User: The target is DNA transformation protein from Vibrio.

Target sequence: MRAALEVAKAERETQAQAKPDRLKDLPNLRLATERMLKKAGIDTVESLQTLGSVEAYKAVQRTHTAEVSLELLWALEGAIEGKHWSVIPQNRRDELLRHL

Starting nanobody, numbered sequentially: EVQLVESGGGLVQPGGSLRLSCAASGFTFSDYNMSWVRQAPGKGLEWVSYISSNGRYTNYADSVKGRFTISRDNSKNTLYLQMNSLRAEDTASYYCARDDGYDGGRDVWGQGTLVTVSS

Expert: All structures and outcomes here are computed predictions, untested by experiment.

User: What does N33H in the binder's CDR1 do?

Expert: Computed binding goes up sharply, making this mutant the current lead. Asn33 hydrogen-bonds to the backbone of target Lys24, whereas His33 bonds to the backbone of Leu26 and Leu29 and rests against Arg30. The binder also shifts, so the benefit may come from both the ring's fit along this loop and the new placement.

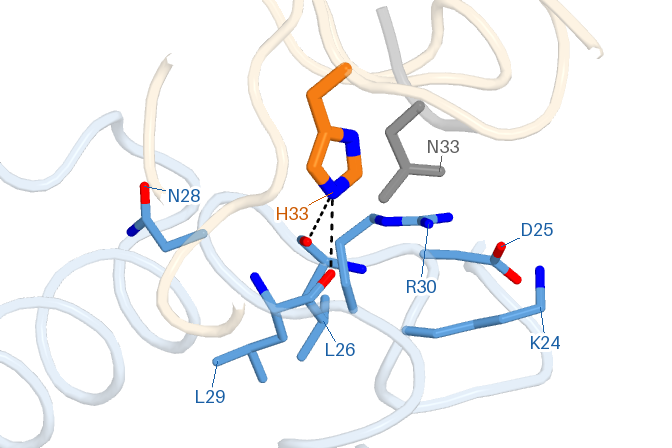
N33H near target Lys24, Leu26, Leu29 and Arg30, with the old side chain gray, the new one orange and target residues blue. These views use one predicted model apiece and draw its polar contacts as dashes; the text follows the consensus of the predictions, so the two can differ.

User: And Y32W, next door?

Expert: Predicted binding is about the same, so the lead stays. Tyr32 both hydrogen-bonds to and lies against target Arg30, and tryptophan keeps only the packing.

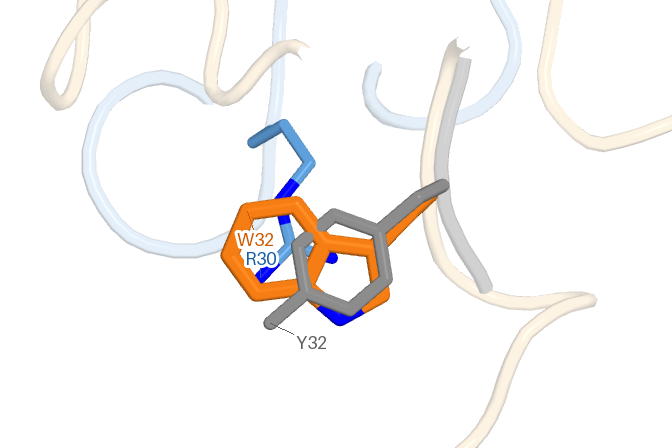
Y32W beside target Arg30.

User: What about Y102S in CDR3?

Expert: It underperforms badly in silico. Tyr102 pairs backbone to backbone with target Asn28, bonds to the backbone of Ser69 and packs against Glu71 and Leu72. With serine, no reliable pose emerges, suggesting that the large side chain is an anchor.

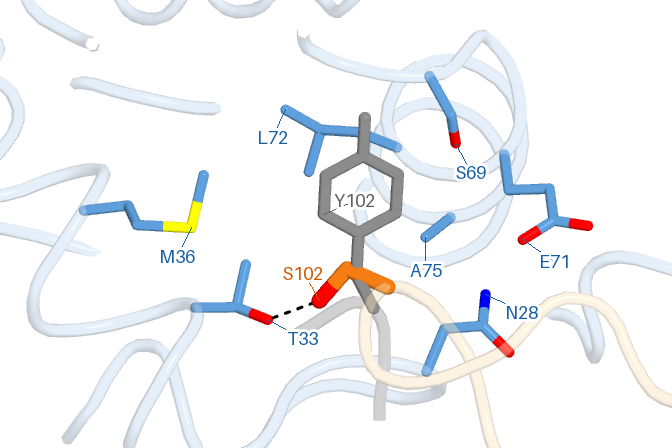
Y102S near target Asn28, Ser69, Glu71 and Leu72.

User: How does Y50F in CDR2 fare?

Expert: This is a much better predicted binder and becomes the current lead. Both rings sit against target Pro27 and His84, while the binder's Trp47 now reaches Ser86 and its Asn54 bonds to Asp21. Tyrosine's hydroxyl has no target partner in the previous lead, so removing it may avoid burying an unsatisfied polar group.

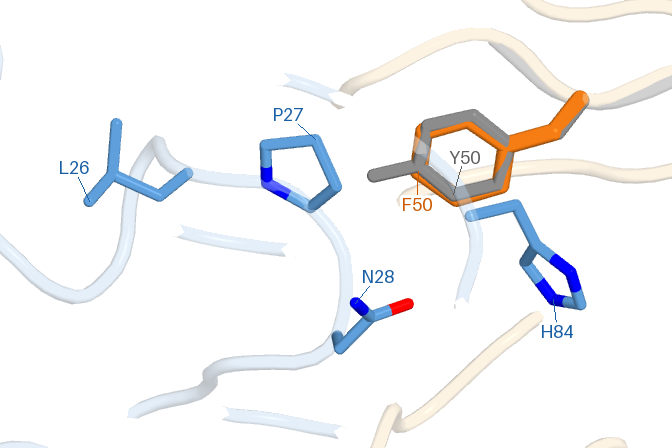
Y50F beside target Pro27 and His84.

User: What does Y32W do with Phe50 in place?

Expert: Computed binding hardly moves, and the mutation is not kept. The hydrogen bond to target Arg30 again goes while the packing stays, and the binder's His33 gains a bond to the backbone of Lys24.

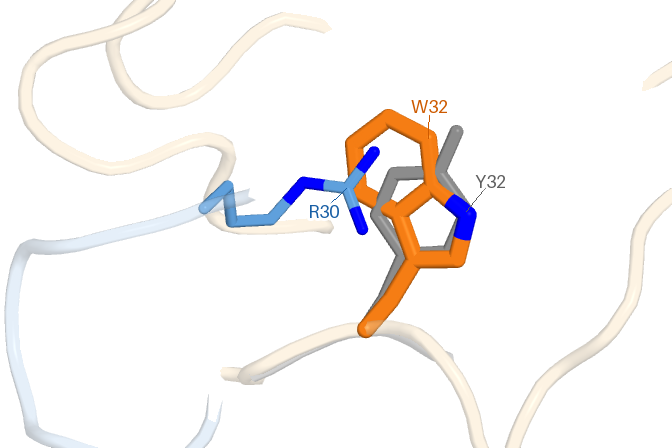
Y32W next to target Arg30.

User: And Y57I in CDR2?

Expert: Predicted binding drops steeply. Tyr57 hydrogen-bonds to target Asp21 and spreads across Asp21, Leu26, Pro27 and Gly82. Isoleucine retains only Leu26 and Pro27, probably because it lacks the reach and the polar tip.

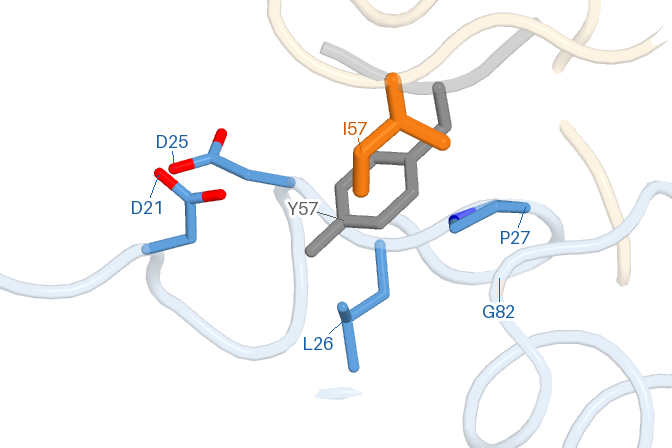
Y57I among target Asp21, Leu26, Pro27 and Gly82.

User: What happens with D31K in CDR1?

Expert: The mutant is a far poorer predicted binder. Asp31 makes a backbone hydrogen bond to target Arg30, and with lysine the complex has no dependable pose. Lysine could supply the same backbone, so repulsion from the arginine is a plausible cause.

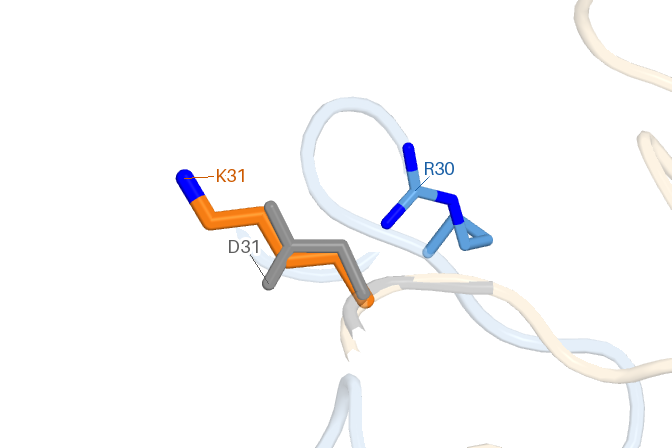
D31K overlaid on the earlier design's pose, near target Arg30.

User: And D31Y together with S52K in CDR2?

Expert: The pair underperforms heavily in silico. In the lead, Asp31 bonds to target Arg30 and Ser52 just grazes Asp25, but the mutant cannot be placed with confidence. Lost charge at 31 or crowding at 52 could be responsible.

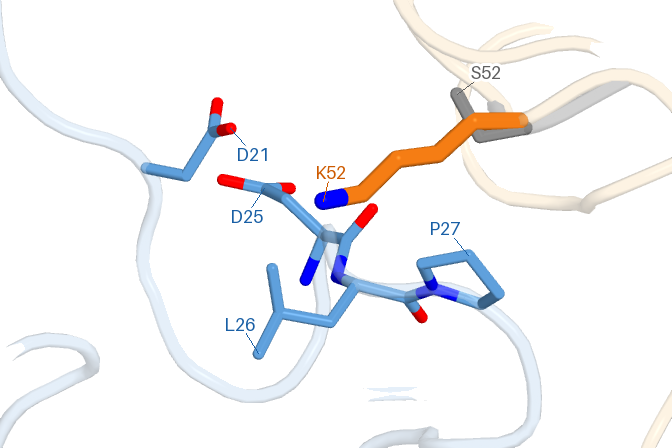
S52K overlaid on the earlier design's pose, near target Asp21, Asp25, Leu26 and Pro27.

User: How about H33Q?

Expert: Computed binding goes down. His33 lies against target Asp25 and Arg30 and bonds to the backbone of Leu26 and Leu29. Glutamine keeps the Leu29 bond but otherwise moves to Pro27 and Asn28. Since asparagine also trails histidine, the ring seems to offer a fit that amides lack.

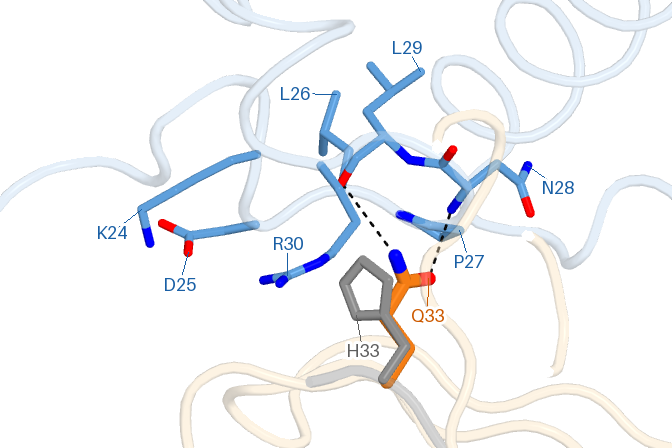
H33Q along the target loop from Lys24 to Arg30.

User: What about N54D in CDR2 with Y102Q?

Expert: Predicted binding falls a long way, and the binder shifts. Asp54 loses the bond Asn54 makes to target Asp21, perhaps through like-charge repulsion. Gln102 gives up the tyrosine's contacts and meets Thr33 instead. Neither mutation can be blamed separately.

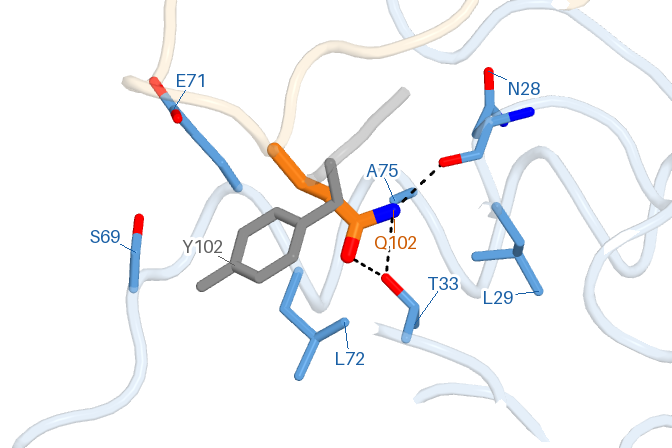
Y102Q near target Asn28, Thr33, Glu71 and Leu72.

User: And D99L in CDR3?

Expert: It is a much poorer predicted binder. Asp99 hydrogen-bonds to target His84, whereas leucine can only lean on it, and the binder's Phe50 loses its own His84 contact. This spot appears to need a polar partner.

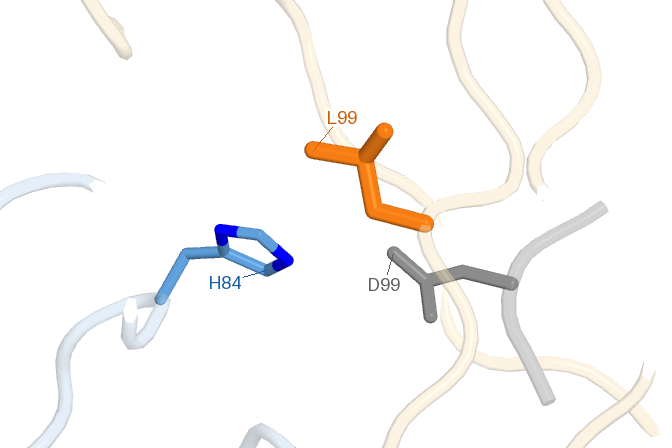
D99L beside target His84.

User: What does D99S with Y102N give?

Expert: Computed binding goes down drastically, with no trustworthy pose. The mutations remove both the carboxylate that bonds to target His84 and the ring against Glu71 and Leu72, so their effects cannot be separated.

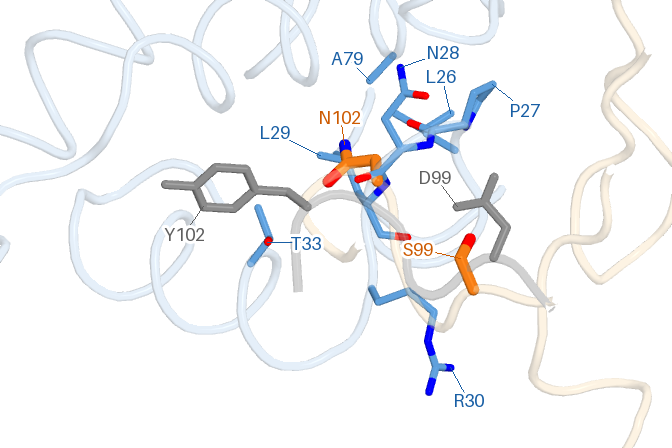
D99S and Y102N overlaid on the earlier design's pose, near target Pro27, Asn28, Arg30 and Thr33.

User: And Y32W with D107P in CDR3?

Expert: This mutant outperforms the current lead in silico and replaces it, carrying both mutations forward. Trp32 keeps the packing on target Arg30, and position 107 has no stable target contact before or after. The binder's Tyr102 adds Met36 and Trp85, and His33 bonds to the backbone of Lys24. Since Y32W alone makes little difference, proline may help by shaping CDR3, though it is never tried alone.

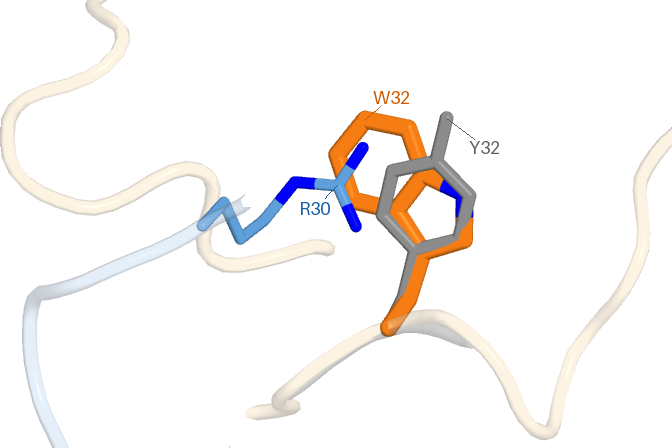
Y32W against target Arg30.

User: What if F50Y restores the hydroxyl?

Expert: Predicted binding goes down. Either ring contacts target Pro27 and His84, though the binder's Tyr57 stops packing against Asp21. The contacts explain little, but the direction agrees with the earlier swap.

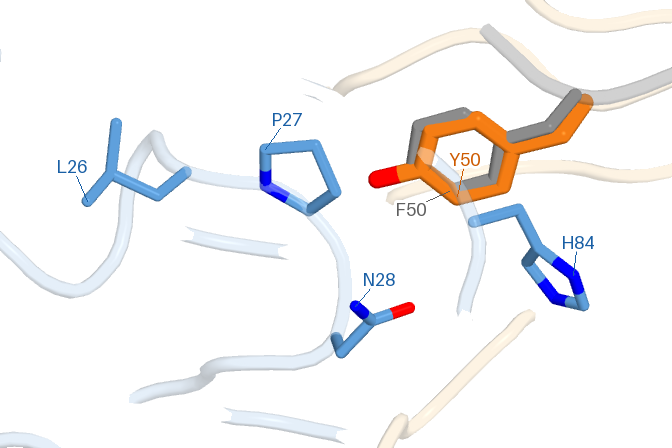
F50Y beside target Pro27 and His84.

User: How does Y57L do?

Expert: It underperforms by a wide margin in silico. Leucine keeps target Pro27 and Gly82 but loses Leu26 and Asp21, and the binder's Trp32 comes off Arg30. As with isoleucine, hydrophobicity alone seems insufficient.

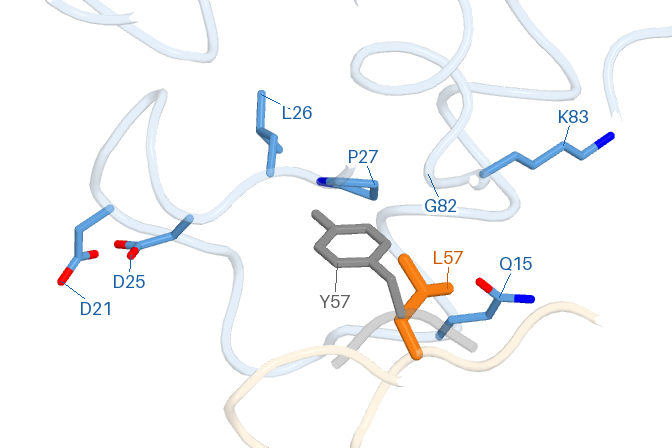
Y57L among target Asp21, Leu26, Pro27 and Gly82.

User: And F50Q?

Expert: Computed binding falls sharply. Glutamine still touches target His84 but loses Pro27, and the binder's Asn59 no longer bonds to the backbone of Gly82. A flexible amide probably cannot replace a flat, nonpolar face against proline.

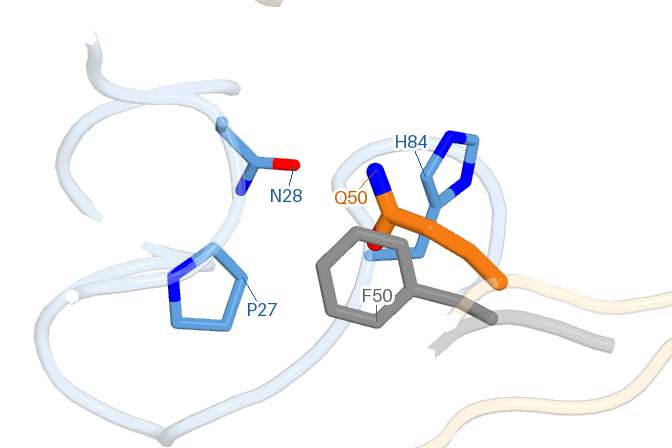
F50Q near target Pro27 and His84.

User: What about Y102I?

Expert: This is a poorer predicted binder. Isoleucine preserves the backbone pairing with target Asn28 and the packing on Glu71, Leu72 and Trp85. It adds Thr33 and Ala75 but loses Met36 and the Ser69 bond. The penalty is milder than with serine, suggesting that nonpolar bulk does part of tyrosine's job.

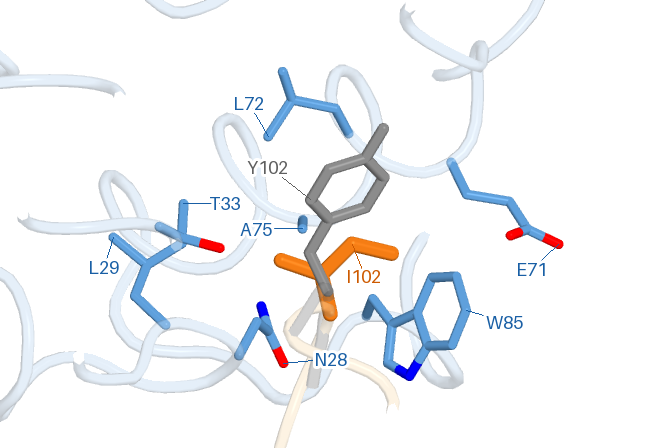
Y102I near target Asn28, Thr33, Glu71, Leu72, Ala75 and Trp85.

User: And G101S in CDR3?

Expert: Predicted binding goes down markedly. Gly101 only brushes target Asn28 and Trp85. Serine presses against Asn28, while the binder's Tyr102 loses its Ser69 bond and His33 its packing on Arg30. Even a small side chain may crowd this spot or alter the loop's backbone.

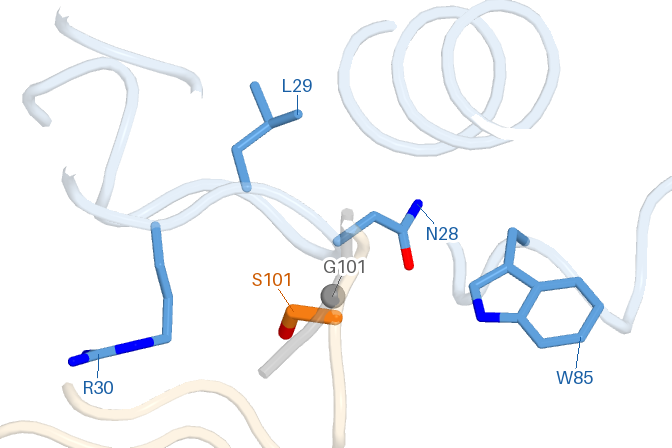
G101S near target Asn28 and Trp85.

User: Which design is best overall, and what does this target want?

Expert: The best carries Y32W, N33H, Y50F and D107P. It is a far better predicted binder than the start, with a confidently modelled interface.

Final sequence: EVQLVESGGGLVQPGGSLRLSCAASGFTFSDWHMSWVRQAPGKGLEWVSFISSNGRYTNYADSVKGRFTISRDNSKNTLYLQMNSLRAEDTASYYCARDDGYDGGRPVWGQGTLVTVSS

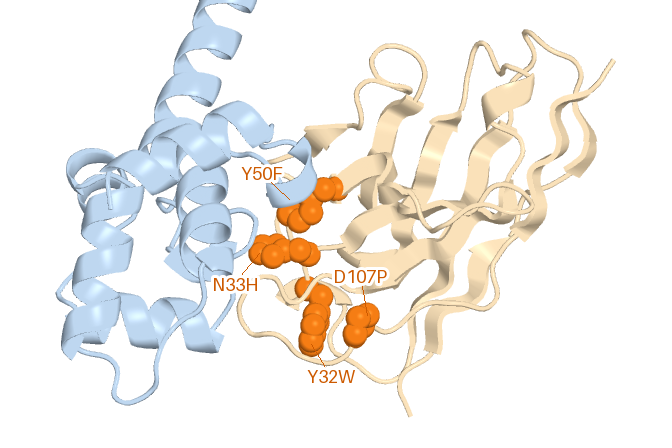
The final complex, with the target pale blue, the binder pale orange and side chains that differ from the start as orange spheres.

The predictions favor a binder that grips the target loop from Asp21 to Arg30 and the patch around His84. They favor histidine at binder position 33 for the loop's backbone, phenylalanine at 50 against Pro27 and His84, and tyrosine at 57 to reach Asp21. In CDR3 they favor aspartate at 99 for His84, glycine at 101, and tyrosine at 102 against Glu71 and Leu72. Aspartate at 31 is worth keeping near Arg30. Position 32 accepts tyrosine or tryptophan, and proline at 107 is supported only alongside Trp32.

They disfavor amides at 33, a hydroxyl or amide at 50, aliphatic replacements at 57, lysine at 31, leucine at 99, serine at 101 and small polar side chains at 102.